# Minibinder edits against a Phreatobacter RlpA-like protein

The target is the RlpA-like protein double-psi beta-barrel domain-containing protein from Phreatobacter.

Target sequence: MSRFVVSAVFAVACSLLSGSAQAQYAGNMDDTWQSVLRRWVGNGWKPFHEGGYNFQAPSMDGRRFGAGLRAGEPVTFVAICGNCTTVRLIVRDASNTVLVDVTPRSGPSTASLTPRQTSAGSIQLIPIECRRDTCPVRYTSFTPR

Starting minibinder: DELLRYRKEIKKIFDRADLFQAMPSKKGGKYYLAVFTRDEKGKKSVHYFEVKSEKDAERLLDLVLQ

Predicted structure:
């Protein structure tokens, strides 16, 4: 006849763990980002990076990145920001011609296009009404496959 | 010029990739243009092109986007 004795060990919760302003701030953008992923992944779109690209963008001109545009292949660009109202999202082709220039009233910024030509395009992300010299921005592209 | 050689190599990468993103980057105290790619099977790769400064990374980006 076997007896099992289970000893419960109480773990003392660390009272020194306090939320930082960055943790609260990151949580707000994280919630928004998860909503973006649910919307686009839930509709069958594949993100280039699920966690997104995270960077600080200057309030004046934002940041610019190179992005591939493939003729006939739909692509959606999404960006969010913190400490700001929204992101101005500008897509240009290799000739620096503006293909998309969107500024929502608030919240995530989205641009969808099917490029007519394959080119080395660019994306410029400008945090609108950024309350600081720079604001955090998170960005990814989505493709249907 | 080394930036022009990099430009040529990056353009070849763009021709082979399904998608790419090119970003000025700083890693380990050095400066790069980081080129992120995804192929048709969804395999992701990163290619680092070391430059002397952040300004050169941005200049290389501009050259690539021409």
């Amino acid at each position: 006849m076997s007896r099992f004795v289970v000893s419960a060990v109480f773990a003392v919760a660390c009272s020194l763990l306090s939320g930082s302003a960055q943790a609260q701030y990151a949580g707000n953008m994280d919630d928004t980002w998860q909503s973006v992923l649910r919307r686009w992944v839930g509709n069958g779109w594949k993100p280039f990076h699920e966690g997104g690209y995270n960077f600080q963008a200057p309030s004046m001109d934002g940041r610019r990145f190179g992005a591939g545009l493939r003729a006939g292949e739909p692509v959606t660009f999404v960006a969010i920001c913190g400490n700001c109202t929204t992101v101005r999202l500008i897509v240009r082709d290799a000739s620096n011609t503006v293909l998309v220039d969107v500024t929502p009233r608030s919240g995530p910024s989205t641009a969808s296009l099917t490029p007519r030509q394959t080119s080395a395009g660019s994306i410029q992300l400008i945090p609108i009404e950024c309350r600081r010299d720079t604001c955090p921005v998170r960005y990814t592209s989505f493709t249907p496959r | 010029d080394e930036l022009l050689r990099y430009r040529k190599e990056i353009k070849k990468i763009f021709d082979r990739a399904d998608l790419f993103q090119a970003m000025p980057s700083k890693k380990g105290g050095k400066y790069y243009l980081a080129v992120f790619t995804r192929d048709e099977k969804g395999k992701k790769s990163v290619h680092y092109f070391e430059v002397k400064s952040e300004k050169d990374a941005e200049r290389l980006l501009d050259l690539v986007l021409q």

All structures and outcomes here are computed predictions, and none comes from an experiment.

## F14V, M23L, R38F

The binder receives F14V, M23L and R38F, and the predicted outcome is a large decline in binding. In the parent (the best design so far, here the starting one), Phe14 of helix 1 rests on target Ala120, and Met23 of strand 1 lies against target Tyr53 and Phe65. Arg38 of strand 2 meets target Phe48 and hydrogen-bonds to target Thr143. The edits shrink one hydrophobic group, branch another and remove a hydrogen-bond donor, but the variant cannot be placed reliably, so the cause stays open.

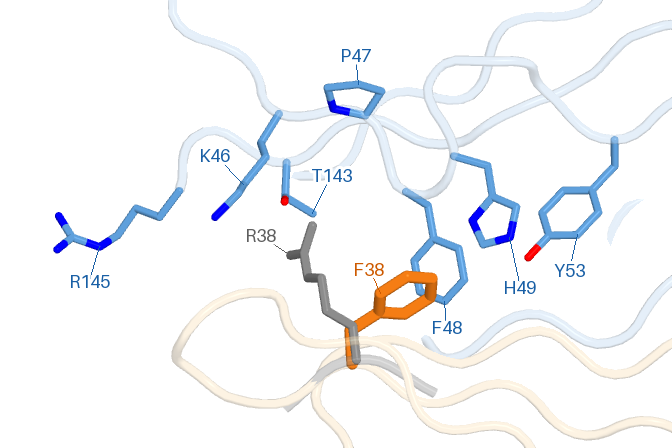
R38F on the parent's pose near target Phe48 and Thr143, with the old side chain gray, the new one orange and target residues blue. Throughout, dashed lines are the polar contacts of just the one model drawn; the text goes by what most predictions agree on, which may be fewer bonds.

## A22Y, F36M

With A22Y and F36M installed, the design is predicted to be an inferior binder. Binder Tyr22 keeps the backbone hydrogen bond to target Gly66, and binder Met36 still meets target Phe48 and Tyr53. However, the binder shifts, perhaps to accommodate the tyrosine. Its Gln21 loses a hydrogen bond to target Ser141, and its Leu65 leaves target Ala120.

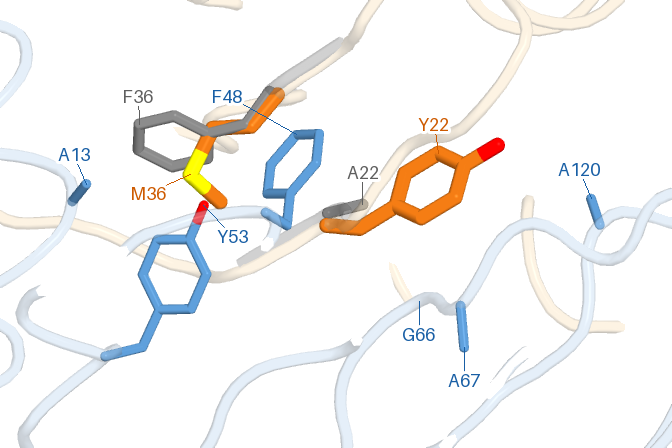
F36M and A22Y near target Phe48, Tyr53 and Gly66, with the parent laid onto the new pose.

## D18T, L19W

If the binder acquires D18T and L19W, the complex is expected to be less stable. On the parent's strand 1, Asp18 only grazes target Arg70, while Leu19 sits against target Phe48. Tryptophan may be too bulky there, but no dependable arrangement emerges to test that idea or separate the edits.

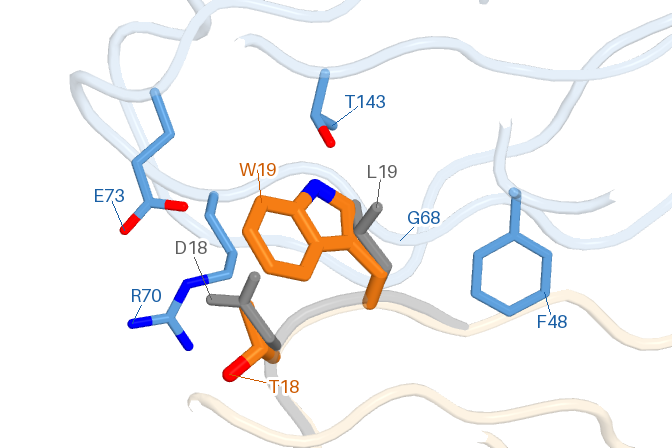
L19W and D18T beside target Phe48, Arg70 and Thr143.

## L19H, M23Q

What L19H and M23Q produce is weaker predicted binding. Binder His19 keeps target Phe48 and adds Thr143, while binder Gln23 stays against target Tyr53 and Phe65. Despite new contacts from the binder's Phe20 and Pro24, its Phe36 leaves target Tyr53 and its Leu65 leaves target Ala120. A polar amide plausibly suits the aromatic patch less well than methionine does.

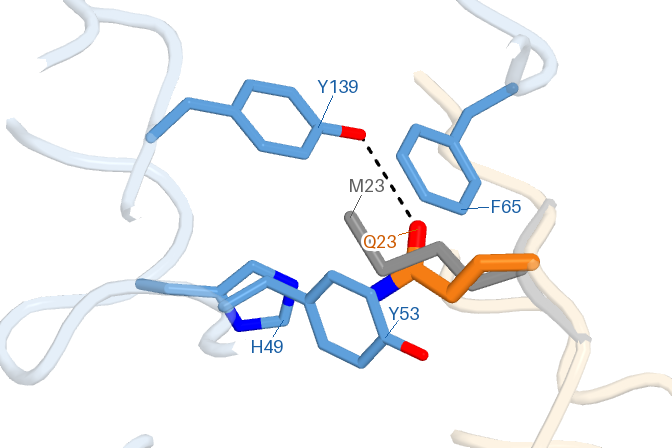
M23Q near target Tyr53 and Phe65, with the parent laid onto the new pose.

## M23V, R38Y, K44T

Together, M23V, R38Y and K44T make the design bind far worse in the prediction, which settles on no clear placement. Valine has less reach than methionine toward the target's aromatic rings. The other edits replace the long side chains of binder Arg38 and Lys44, which hydrogen-bond to target Thr143 and the backbone of target Phe48, respectively. Any of these changes could matter.

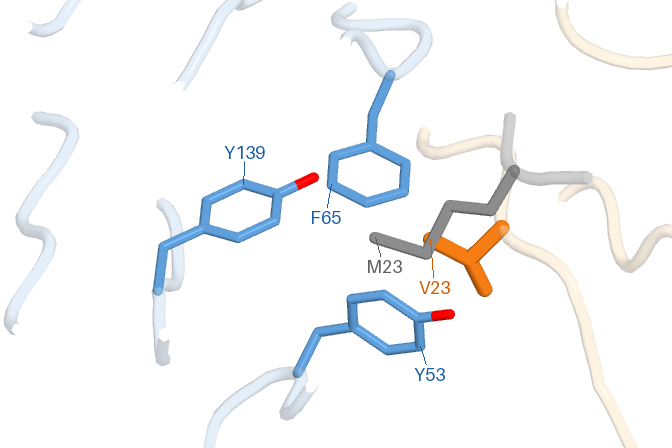
M23V beside target Tyr53, Phe65 and Tyr139.

## L19F, R38Q

The edits are L19F and R38Q, and the computed outcome is a decline in binding. Both original side chains touch target Phe48. Glutamine is shorter than arginine and may miss target Thr143, although the modelled complex is too uncertain to show this.

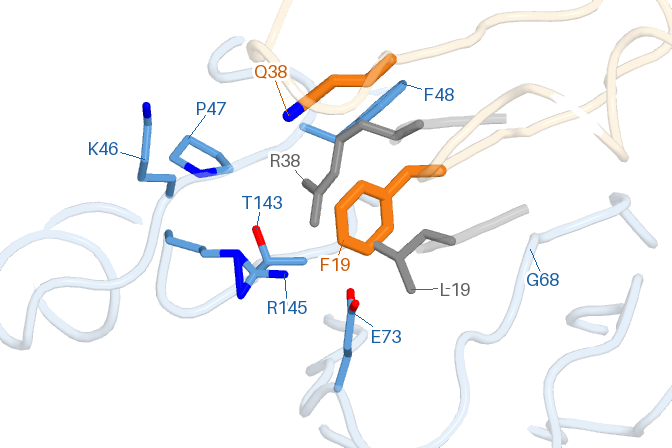
L19F and R38Q around target Phe48 and Thr143.

## A17L, M23L, F36Y

Carrying A17L, M23L and F36Y, the variant is expected to prove an inferior binder. Leu17, in a binder loop, reaches target Thr118 and forms a backbone hydrogen bond to target Arg70, which also gains a salt bridge with binder Asp18. Binder Leu23 and Tyr36 keep their aromatic partners, while binder Leu65 loses target Ala120. The contacts mostly look favorable and do not explain the decline.

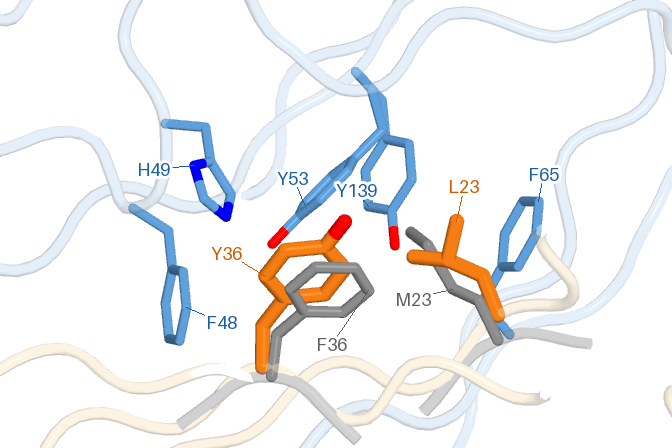
M23L and F36Y against target Phe48, Tyr53 and Phe65.

## D18S, L19E, F20M

Once the binder takes on D18S, L19E and F20M, the modelled complex is less stable. Binder Met20 preserves the backbone pairing with target Gly68 but lacks phenylalanine's contact with target Ala120, which binder Leu65 also leaves. Binder Glu19 puts a charge beside the ring of target Phe48. New backbone hydrogen bonds to target Arg70 apparently fail to offset the poorer hydrophobic fit.

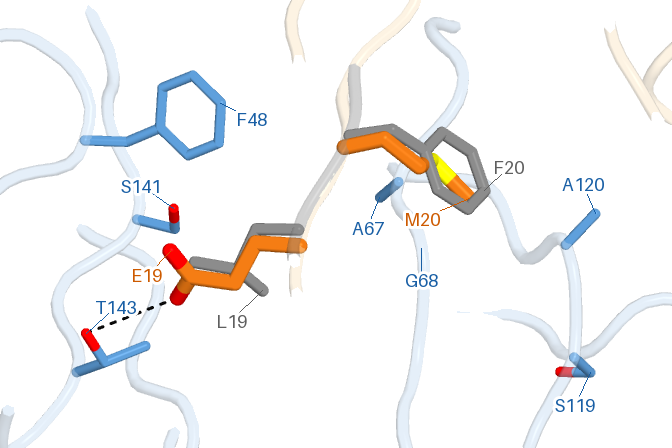
F20M and L19E near target Phe48, Gly68 and Ala120.

## A17I, F20H

The pair A17I and F20H yields weaker computed binding. Binder Ile17 engages target Arg70 and Thr118, as leucine did. Binder His20 holds target Gly68 and Ala120 but loses Ala67, and the binder's Phe36 and Leu65 part from target Tyr53 and Ala120, respectively. These small target residues may prefer a nonpolar ring at binder position 20.

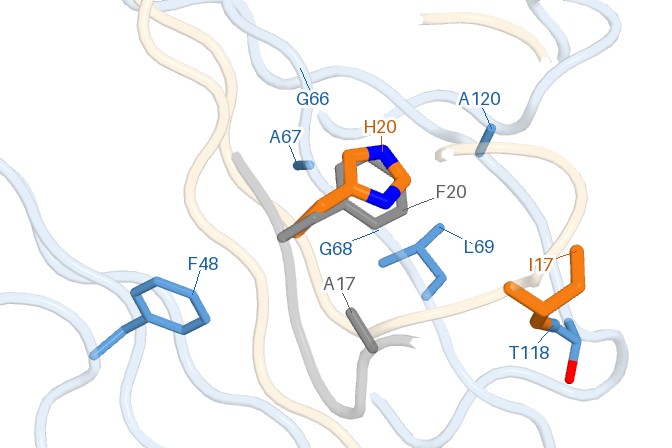
F20H and A17I near target Ala67, Gly68, Thr118 and Ala120.

## K8D, L19Y, S25V

In combination, K8D, L19Y and S25V are predicted to make the design bind far better. Binder Tyr19 keeps leucine's contact with target Phe48 and adds a hydrogen bond to target Ser141. Binder Val25 picks up target Leu17, while binder position 8 makes no lasting contact before or after. The pose shifts, and binder Glu58 forms a salt bridge with target Arg64.

A ring tipped with a hydroxyl can serve both an aromatic and a polar neighbor. That may distinguish tyrosine from the earlier replacements at position 19, though none is tested alone. All three edits carry forward into the new parent.

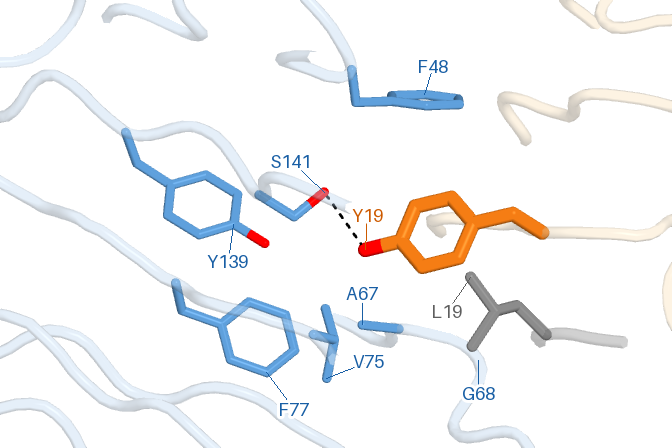
L19Y beside target Phe48, Phe77 and Ser141.

## F14W, K26V, L61Y

The new parent receives F14W, K26V and L61Y, and predicted binding declines steeply. Its Leu61, on helix 2, lies against target Arg64 and Phe65, its Phe14 meets target Ala120, and its Lys26 has no regular partner. Larger rings on the helices may crowd the interface, but there is no trustworthy pose to confirm it.

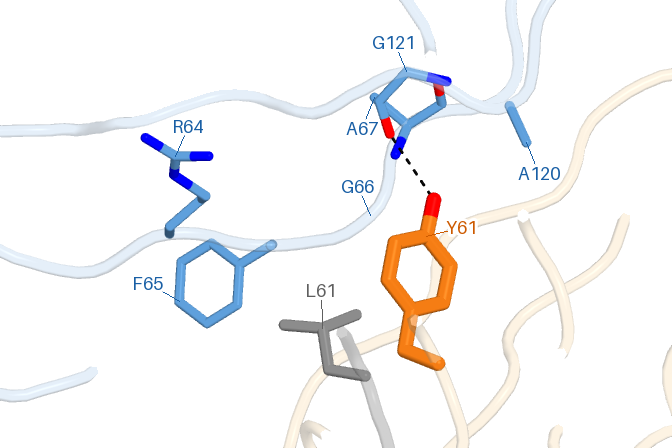
L61Y near target Arg64 and Phe65.

## R5E, Y6R, K44L

With R5E, Y6R and K44L in place, the design is modelled as a far inferior binder. Neither new residue on helix 1 holds a target contact. Binder Leu44 touches target Phe48 but cannot make lysine's hydrogen bond to its backbone. The binder moves, and its Tyr19 trades target Ser141 for Arg70 and Glu73, suggesting that Lys44 helps keep the interface aligned.

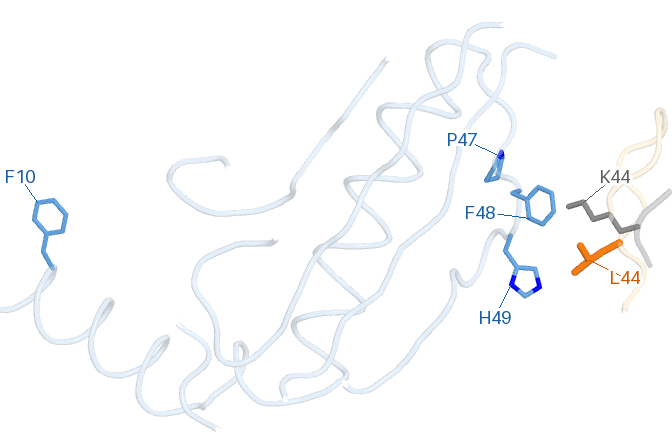
K44L beside target Pro47, Phe48 and His49.

## D18N, A22P, H47D

Assuming the binder acquires D18N, A22P and H47D, the predicted complex is about as stable as before. Binder Asn18 and Pro22 retain backbone hydrogen bonds to target Arg70 and Gly66, respectively, and binder position 47 has no consistent partner. Binder Phe14 gains target Arg70 and Thr118 while binder Phe20 loses target Ala67 and Ala120, so gains and losses may cancel. The parent is kept.

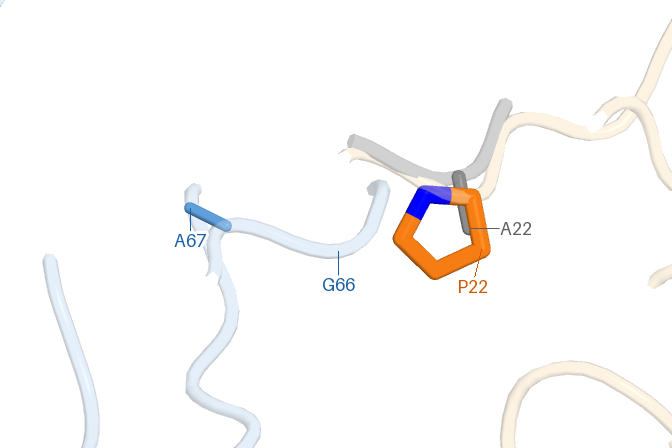
A22P next to target Gly66 and Ala67.

## Q21E, A22L

What Q21E and A22L produce is much tighter predicted binding. In the parent, Gln21 hydrogen-bonds to target Tyr139. Glu21 keeps that bond and adds bonds to target His49 and Ser141, plausibly because a carboxylate is a good acceptor for this cluster of donors.

Binder Leu22 retains the backbone pairing with target Gly66 and now also lies against it. Binder Met23 and Phe36 both gain contact with target His49. The two edits cannot be credited separately, and both pass into the new parent.

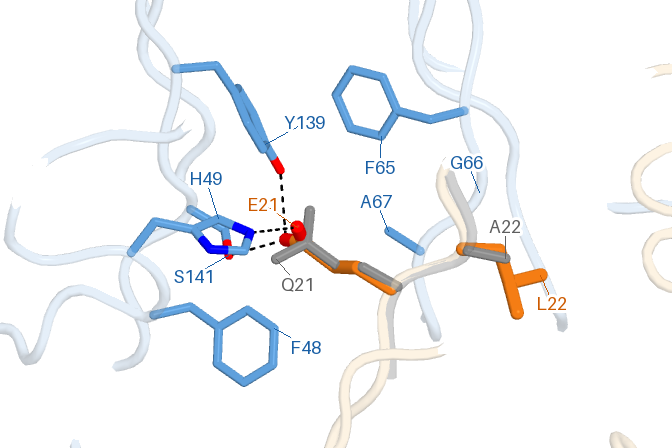
Q21E and A22L among target His49, Gly66, Tyr139 and Ser141.

## Y19L, L22M, L61Q

The binder is given Y19L, L22M and L61Q, and the expected outcome is a large decline in binding. Binder Leu19 still meets target Phe48 but has no hydroxyl for target Ser141. Binder Glu21 loses its bonds to target His49 and Tyr139 and turns toward Tyr53. Binder Met22 keeps leucine's contacts, while binder Gln61 swaps packing against target Arg64 for a bond to its backbone. The result fits a role for binder Tyr19 without isolating it.

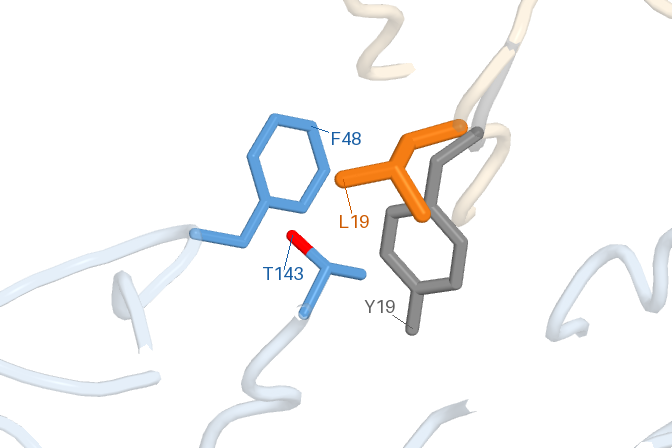
Y19L near target Phe48 and Thr143, with the parent laid onto the new pose.

## Y19Q, E21M, F36L

With Y19Q, E21M and F36L installed, the variant is predicted to be a much poorer binder. All three side chains still touch target Phe48, but their predecessors' hydrogen bonds to target His49, Tyr139 and Ser141 are gone. Binder Leu36 and Met23 lose target His49, and the pose changes. Nonpolar contact alone seems unable to replace the polar network.

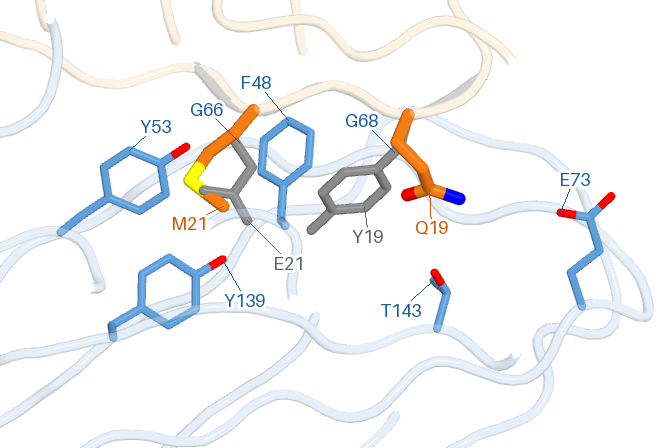
E21M and Y19Q near target Phe48, Tyr53 and Tyr139, with the parent laid onto the new pose.

## F14Y, L22Q, F36G

Together, F14Y, L22Q and F36G are computed to make the design bind far worse. Glycine removes the binder ring that touches target Phe48, His49 and Tyr53, and it may also loosen strand 2. Binder Gln22 brings polarity where leucine covered target Gly66, whereas the parent's Phe14 only brushes target Arg70. With no reliable placement, the cause remains uncertain.

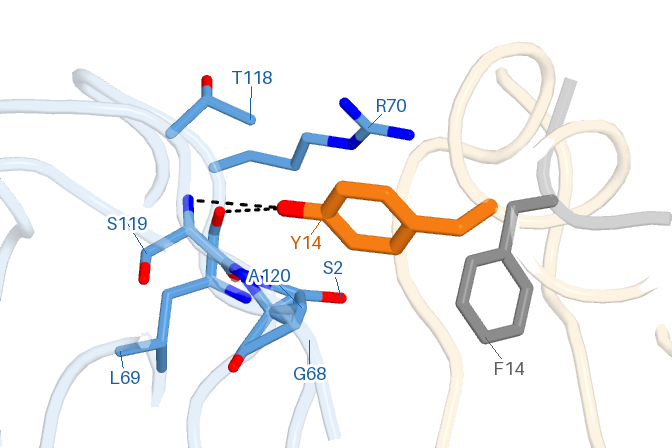
F14Y near target Arg70, Thr118 and Ala120.

## K8D, L19Y, Q21E, A22L and S25V combined

The best design overall carries these five edits. It is predicted to bind far better than the start, and its interface is modelled with confidence.

Final sequence: DELLRYRDEIKKIFDRADYFELMPVKKGGKYYLAVFTRDEKGKKSVHYFEVKSEKDAERLLDLVLQ

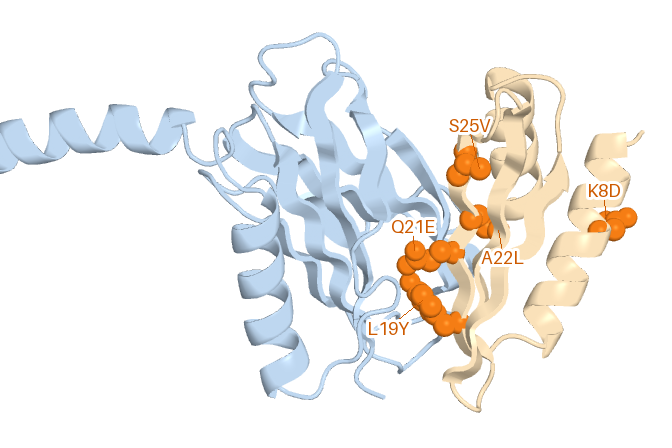
The whole final complex, with the target pale blue, the binder pale orange and side chains that differ from the start as orange spheres.

## What this target wants from a binder

The predictions favor a binder strand whose positions 20 and 22 pair with the backbone of target Gly68 and Gly66. On that strand, they favor Tyr19 and Glu21, which combine contact with target Phe48 and a hydrogen-bond network to target His49, Tyr139 and Ser141. Hydrophobic binder residues surround them: Phe20 over target Ala67 and Ala120, Leu22 over target Gly66, and Met23 and Phe36 against the aromatic patch around target Tyr53.

At the edges, the favored design keeps long donors, Arg38 and Lys44, for target Thr143 and the backbone of target Pro47 and Phe48. Its helix 2 offers acidic Glu54, Glu58 and Asp62 to target Arg63 and Arg64, with Leu61 and Leu65 adding nonpolar contact.

The predictions disfavor variants that remove the hydrogen-bonding groups at binder positions 19, 21, 38 or 44, or that replace binder Phe20, Met23, Phe36 or Leu61. Extra contacts near target Arg70 bring no predicted gain in any variant that fares differently from the two carried forward. Since every variant combines edits, these preferences for single positions remain inferences.